Designing an antibody Fv against the TMED5 GOLD domain

The target is the GOLD domain of mouse transmembrane emp24 domain-containing protein 5 (TMED5).

Target sequence: KECFYQPMPLKASLEIEYQVLDGGELDIDFHLTSPEGRTLVFEQRKSDGVHTIETEDGDYMFCFDNTFSTISEKVIFFELIL

Starting Fv, with heavy and light chains each numbered sequentially: VH: QVQLVQSGAEVKKPGASVKVSCKASGYTSRLQFDHWVRQAPGQGLEWMGRINVVANYTKYAPRLQDRVTMTRDTSTSTVYMELSSLRSEDTAVYYCAREHGEGSPPGGYLYYWGQGTTVTVSS VL: DVVMTQSPLSLPVTLGQPASISCKSSQSVLRSNGETRLNWFQQRPGQSPRRLIYKVSNRDSGVPDRFSGSGSGTDFTLKISRVEAEDVGVYYCMQDRTAVITFGQGTRLEIK

Modelled complex:
């Protein structure tokens, strides 16, 4: 499980794109959390995703979680567009 | 409508290398793999590998991984497949192919196909 | 590697009659998310391959409804309800459960 933080200002745009490039069944769990700790996006066993949100002031957390898999190393590509 | 256009036919001697190009036009997604599939005369289809252009990430068929290299030129929307140490058994039509649509399309892989490139390896 | 085995390898069919092609995988092609990653391709004489069906039974746009796919586990079938002259060609099953893709050896369909 790998988590990243992106600070954002009020009323900005945060877009995250991700794709599983390799590993097992090409799947990953993804979640995005607001600065207040609310889950904004929760996706299980996905190969890719594109999410755009209008932000509040604070740190947004997004995580790629492979703990459901017992053996597979996953290669993930992601990009933030601010 | 996506179109995949490949480079022209090649004649090579054993031991040489060949580099085949595949240029994409039309609407494409950033979240895509370009695949290469070959077909020896009178034989079935053999998957060779794939490249994700944006990530520059490759995965090759285990039988070919020692001899195949896939690269890209993002400025021209072109991917390349190079096969080294050619043998007569490498004589085949080489196809590029691409998955369906944008993002996580329900369609999956190998929806768009190039016209094929004939590579002949003979002494 | 997952081995895909097709039968028959040669299939002569009378025009207007049904055709059935079997594909068996050496291991399950079911993903843990419930997707069964079995696909069918058609290659007409002198042409590039064309995908017909993805994920067992989903026809691609423009594929006639006389083509249908079925199966589960390791056993899959492509059916053509009434063969037409344009259906002549070679048919391949393919699995894409992981990053490594494999094809069946092909079934040549001919009008007898």

All structures and binding changes described here are computed predictions, with no measurement behind them.

1. Problem: How does heavy V54I + N56D with light R97L + T98G compare with the starting design? Solution: It is a slightly poorer predicted binder, so the start remains the running best. Light L97 still touches target E25 but cannot form arginine's salt bridge, and light G98 gives up threonine's packing against target G24. Heavy I54 meets target F77 as valine does, while heavy 56 makes no lasting contact in either form.

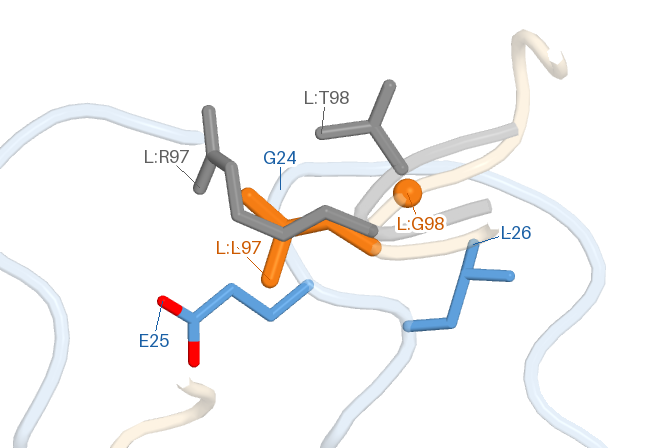
Light R97L + T98G beside target G24, E25 and L26, with old side chains gray, new ones orange and target residues blue. Here and below, any dashes link polar atoms that lie close in one sampled model; a bond that most other predictions lack is treated as absent in the text.

2. Problem: What does heavy G103S with light R97L do? Solution: Predicted binding is about unchanged, and the running best stands. Heavy S103 finds no stable partner, and salt bridges disappear from light 97 to target E25 and from heavy R30 to target E17 and E79. New packing of heavy L31 against target Y18 and F77 may compensate.

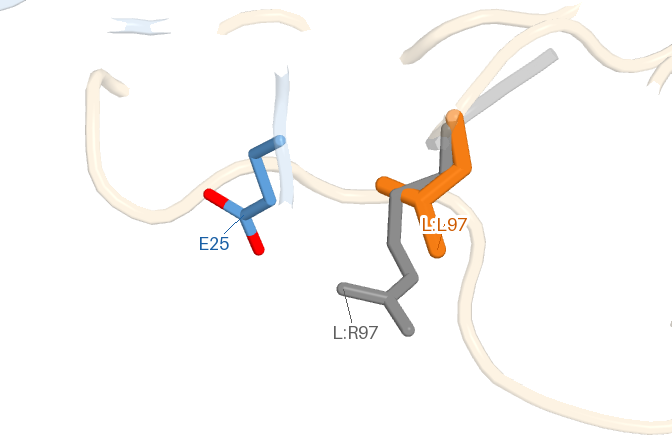
Light R97L beside target E25.

3. Problem: How does heavy N52H + V53P fare? Solution: This candidate is a comparable predicted binder and is set aside. In CDR-H2, histidine keeps asparagine's hydrogen bond to target Q19 and contact with L21, and its ring also reaches target F77. Heavy L31 loses target Q19 and heavy A55 loses target L21, perhaps cancelling that gain. Heavy 53 stays out of steady contact.

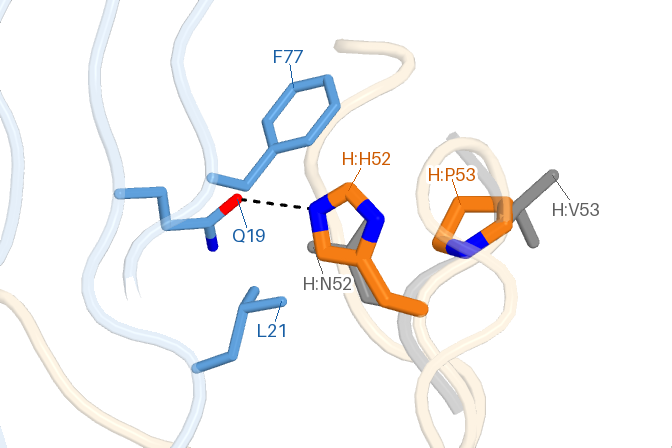
Heavy N52H + V53P with target Q19, L21 and F77.

4. Problem: What follows from heavy F33D with light R97L? Solution: The result is a poorer predicted binder. Heavy F33, in CDR-H1, rests against target L21, whereas aspartate only grazes target Q19. Hydrogen bonds from heavy R50 and N52 to the target also go, as does the light 97 salt bridge. A short, charged side chain probably suits the nonpolar target leucine less well than a ring.

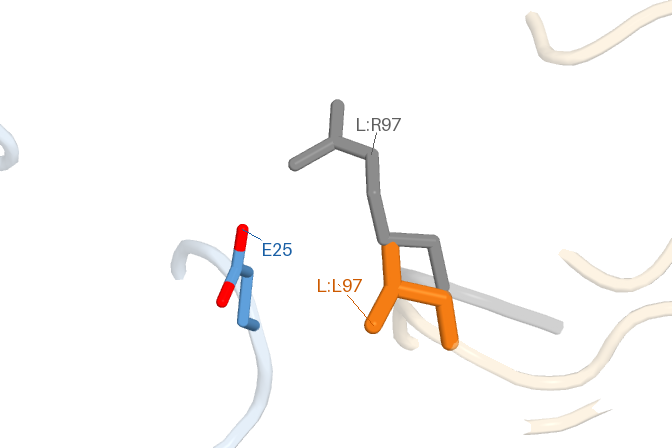
Light R97L next to target E25.

5. Problem: Where does light R31S + R97L + A99S land? Solution: It is a poorer predicted binder than the running best. Light R31, in CDR-L1, lies along target E25 and hydrogen-bonds to its backbone; serine scarcely reaches it. With light R97 also gone, this acidic loop loses neighbouring positive charges, a plausible cause. Light 99 remains marginal to the interface.

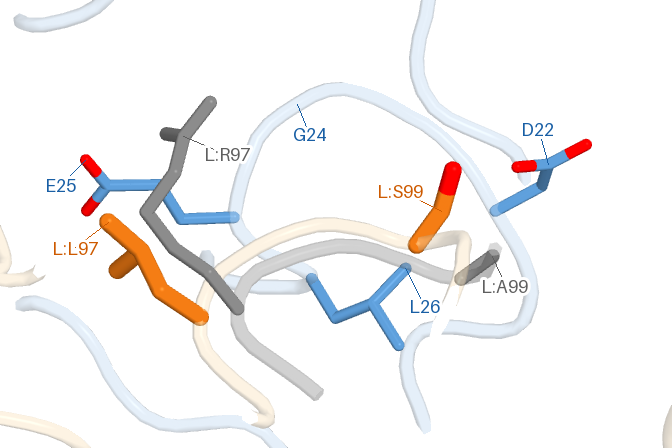
Light R97L + A99S with target D22, G24, E25 and L26.

6. Problem: What is the effect of heavy H100Q with light R97L? Solution: Predicted binding holds level, and neither swap is kept. Heavy 100 has no steady target contact before or after. Light L97 trades the salt bridge for packing against target E25, and heavy E102 gains contact with target V50. That bridge appears dispensable here.

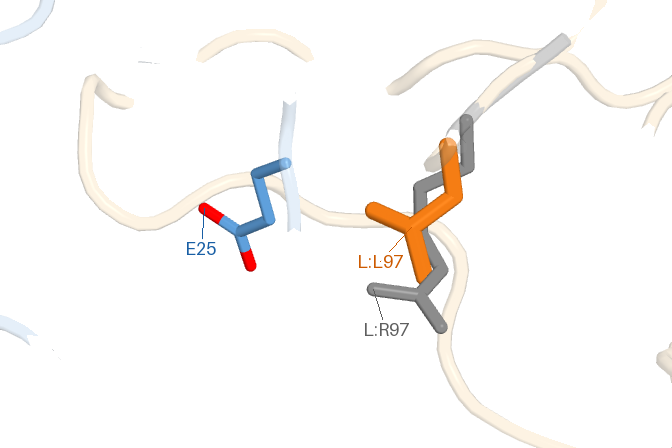
Light R97L and target E25.

7. Problem: How does heavy L31Q + R50Y + S104H compare? Solution: It is a far poorer predicted binder. In the running best, heavy L31 sits against target Q19 and D48, heavy R50 hydrogen-bonds to the target L21 backbone, and heavy S104 skims target D48. The candidate cannot be placed reliably on the target, so its new contacts are unknown and no single swap can be blamed.

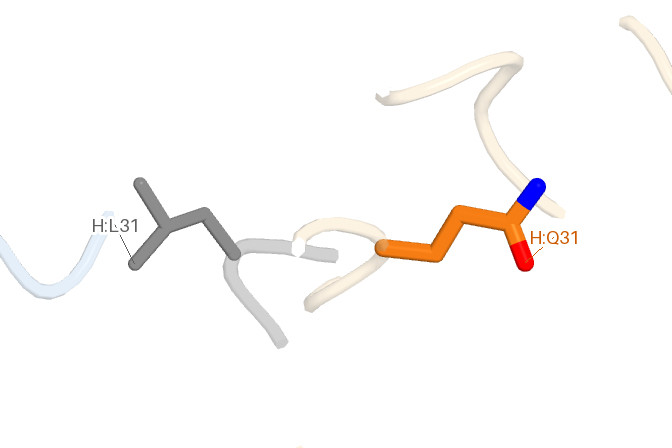
Heavy L31Q, with the old binder overlaid on the new pose and no target residue near enough to draw.

8. Problem: What comes of heavy N52H + N56D + G103S with light T98G? Solution: A better predicted binder emerges and becomes the running best. Heavy H52 keeps target Q19 and L21 and adds F77, while the heavy Q32 backbone gains a hydrogen bond to target Q19. Heavy D56, heavy S103 and light G98 make little or no contact. Each swap has appeared in a candidate that does not improve, so the combination may matter.

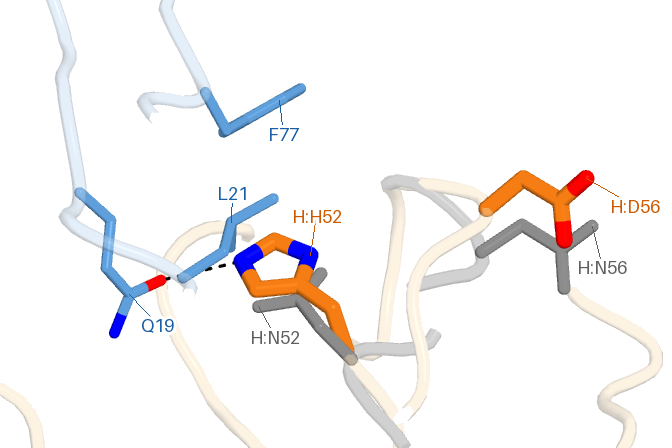
Heavy N52H + N56D with target Q19, L21 and F77.

9. Problem: How does heavy L31R + A55F + G101R with light N33D perform? Solution: This is a far poorer predicted binder. Heavy R31 forms salt bridges with target E17 and D48, heavy R101 also pairs with D48, and light D33 meets target R45. Heavy F55 keeps alanine's contact with target F77, but heavy H52 loses F77, and heavy Q32 and F33 lose their hold on target Q19. The added bulk may disturb the central fit more than charge pairing can repay.

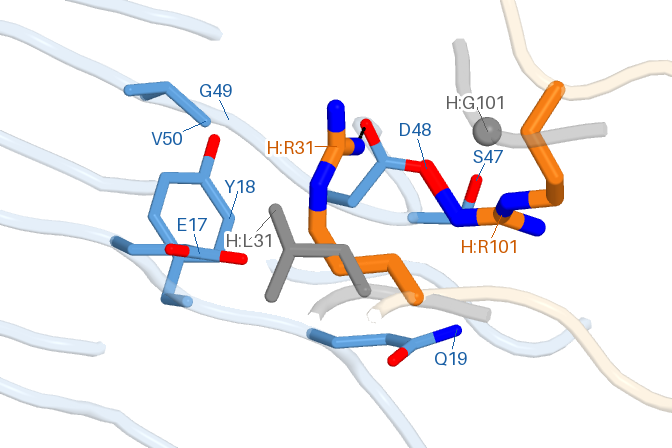
Heavy L31R + G101R near target E17, Q19 and D48.

10. Problem: What happens with heavy K59N + G101Y and light G98S + A99Y? Solution: The swaps give a far poorer predicted binder. Neutral, shorter asparagine loses lysine's salt bridge to target D22, and light Y99 now presses against that aspartate without balancing its charge. Heavy Y101 and light S98 only brush the target. Light R31 also loses its hydrogen bond to the target E25 backbone, so a weakened grip on the acidic stretch seems a likely cause.

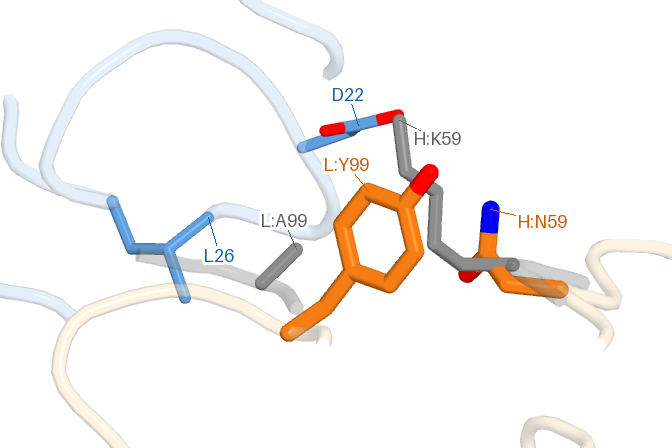
Heavy K59N and light A99Y with target D22 and L26.

11. Problem: Where does heavy E99Q with light R97L land? Solution: It is a better predicted binder and the new running best. Light L97 keeps contact with target E25 without the salt bridge, and light N33 gains a hydrogen bond to the target R45 backbone. Heavy 99 has no steady contact, but removing its negative charge may help against an acidic target. Earlier R97L candidates bring no gain, which points toward E99Q without isolating it.

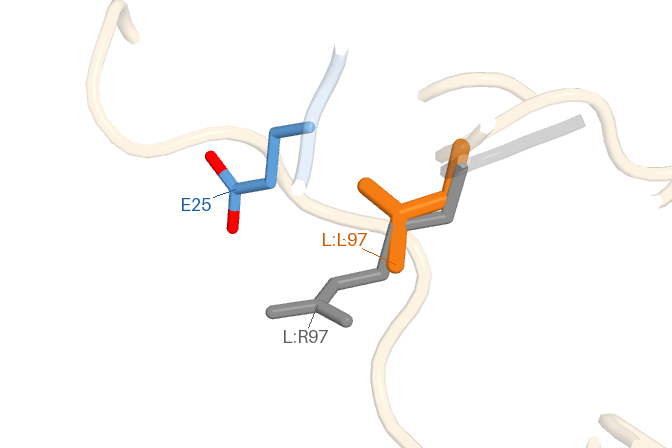
Light R97L alongside target E25.

12. Problem: What does heavy V54I + P106N with light V29L + I101W do? Solution: Predicted binding hardly moves, so the running best stays. Among the swapped positions, only heavy 54 steadily touches the target, meeting F77 as either valine or isoleucine. Heavy S103 gains hydrogen bonds to target D48, with no evident net benefit.

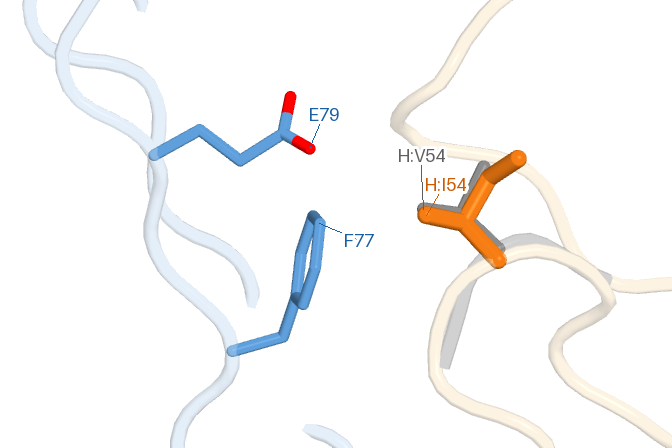
Heavy V54I with target F77 and E79.

13. Problem: How does heavy D34F + V54I fare? Solution: It is a similar predicted binder and is not carried forward. Heavy 34 has no lasting target contact, and heavy I54 again leans on target F77. Heavy R30 gains salt bridges to target E15 and E17 while heavy L31 slips off target F77, possibly an even exchange.

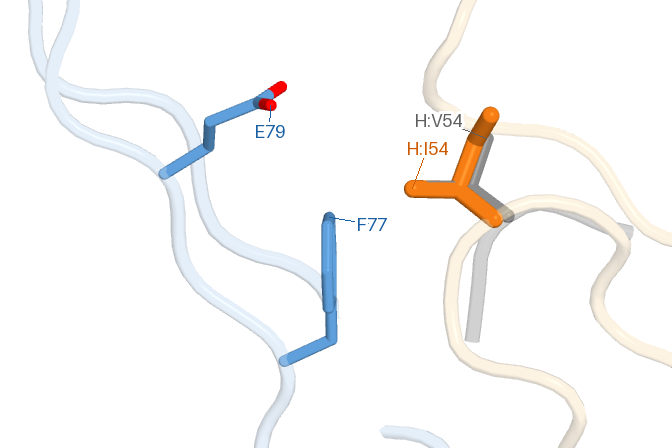
Heavy V54I beside target F77 and E79.

14. Problem: What follows from heavy G107E + Y111F with light I101W? Solution: A slightly better predicted binder takes over as the running best. None of these CDR3 positions steadily contacts the target, before or after. Elsewhere, heavy L31 gains target E17, and the backbones of heavy Q32 and S103 hydrogen-bond to target Q19 and D48, respectively. The effect is presumably indirect, perhaps through loop shape.

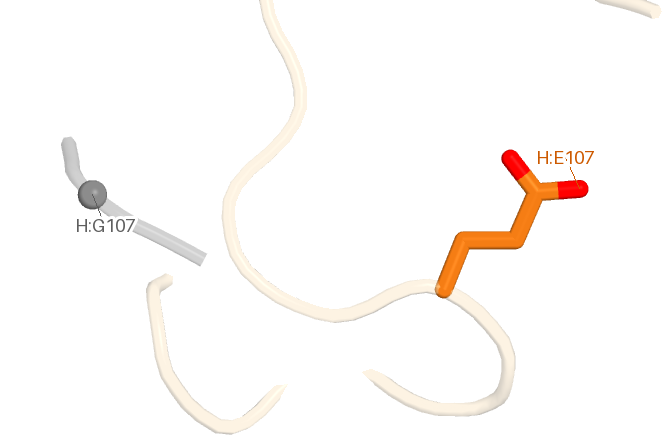
Heavy G107E, with the old binder overlaid on the new pose and no target residue within drawing range.

15. Problem: What is the effect of heavy H52Q + S103G with light G98T? Solution: Predicted binding is much the same, and the running best remains. Heavy Q52 preserves the hydrogen bond to target Q19 and contact with L21, but misses F77. Heavy G103 retains a backbone hydrogen bond to target D48 while shedding serine's other contacts with D48, G49 and V50. Light T98 regains target G24, which may offset these losses.

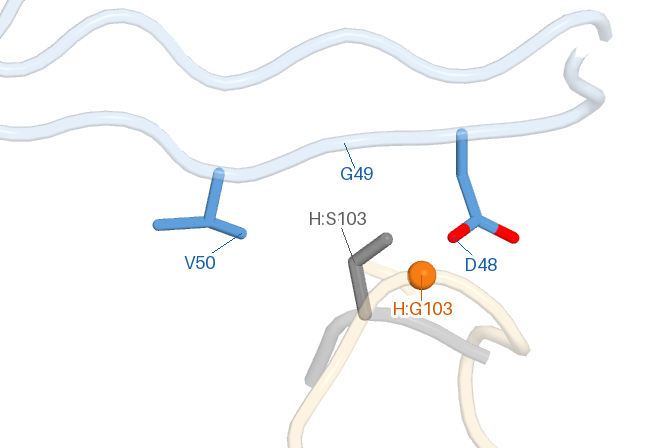
Heavy S103G with target D48, G49 and V50.

16. Problem: How does heavy F33S + Y57I with light A99Y compare? Solution: The candidate is a far poorer predicted binder. Heavy F33 covers target Q19 and L21, while heavy Y57 spans target L21, D22 and V75 and hydrogen-bonds to D22. Their smaller replacements hardly reach the surface, and light Y99 adds no firm contact. Stripping both rings from target L21 is the likely cost.

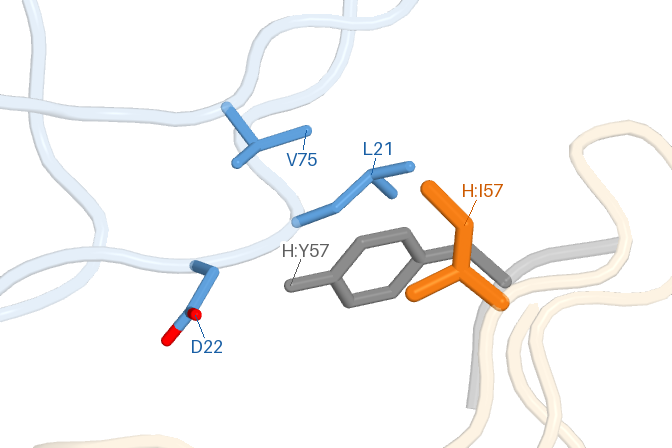
Heavy Y57I with target L21, D22 and V75.

17. Problem: What comes of heavy F33E + S103G with light A99S? Solution: It makes a far poorer predicted binder. Glutamate loses the ring's packing against target Q19 and L21. Heavy G103 keeps only its backbone bond to target D48, and heavy E102 now sits near that like charge. Light S99 gains a hydrogen bond to target D22. Since S103G is tolerated in candidate 15, F33E is the main suspect.

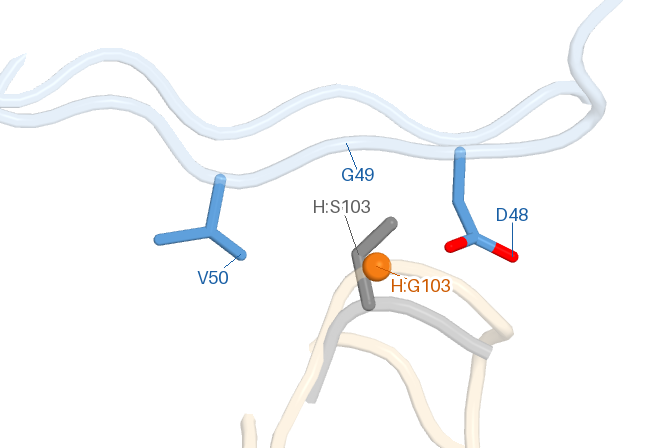
Heavy S103G beside target D48, G49 and V50.

18. Problem: How does heavy H52I + G101Q with light R31H + N33E perform? Solution: A far poorer predicted binder results. Heavy I52 cannot hydrogen-bond to target Q19 and loses F77, while heavy F33 comes off target L21. Heavy Q101 adds hydrogen bonds to target Y18 and Q19, light H31 keeps arginine's contacts, and light E33 exchanges target R45 for a salt bridge with K46. The central losses seem to outweigh these gains.

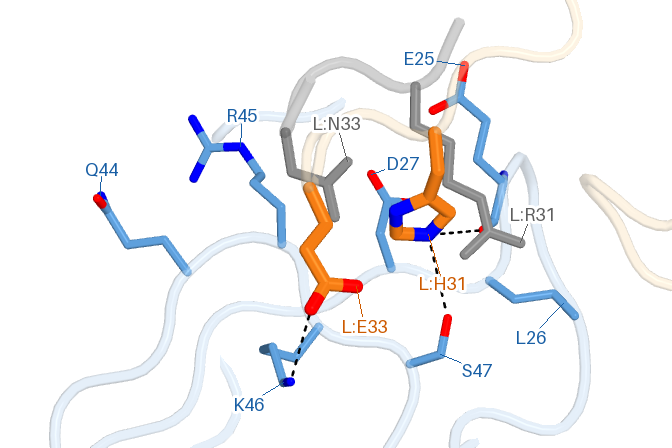
Light R31H + N33E near target E25, R45, K46 and S47.

The overall best is candidate 14, a far better predicted binder than the start. It accumulates the swaps of candidates 8, 11 and 14: heavy N52H + N56D + E99Q + G103S + G107E + Y111F and light R97L + T98G + I101W.

Final sequence: VH: QVQLVQSGAEVKKPGASVKVSCKASGYTSRLQFDHWVRQAPGQGLEWMGRIHVVADYTKYAPRLQDRVTMTRDTSTSTVYMELSSLRSEDTAVYYCARQHGESSPPEGYLFYWGQGTTVTVSS VL: DVVMTQSPLSLPVTLGQPASISCKSSQSVLRSNGETRLNWFQQRPGQSPRRLIYKVSNRDSGVPDRFSGSGSGTDFTLKISRVEAEDVGVYYCMQDLGAVWTFGQGTRLEIK

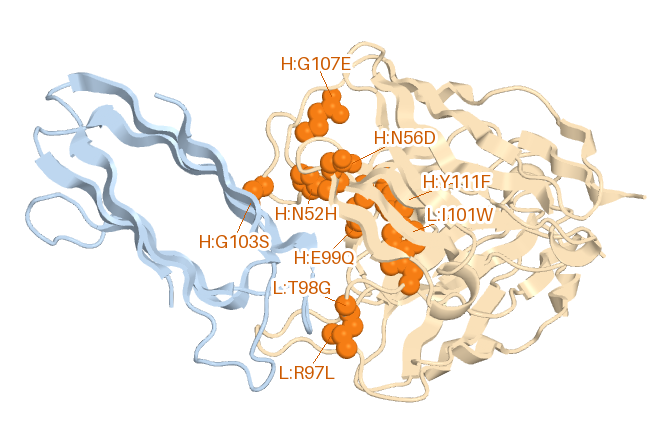
The final complex, with the target pale blue, the binder pale orange and side chains that differ from the start as orange spheres.

The predictions favor a close fit over target Q19, L21 and F77. That means aromatic rings at heavy 33 and 57, leucine at heavy 31, modest nonpolar side chains at heavy 54 and 55, and a hydrogen-bonding residue such as histidine or glutamine at heavy 52. Around this centre, they favor keeping heavy R50 for the target L21 backbone, heavy K59 for target D22, light R31 for target E25, and a small residue at heavy 103 whose backbone reaches target D48. Light 97 need not be charged.

The predictions disfavor small or acidic residues at heavy 33, polar or charged ones at heavy 31, and large replacements for heavy G101, although these swaps all come with others and their individual roles are inferred. Above all, they argue against adding salt bridges at the edge at the expense of the central packing and hydrogen bonds.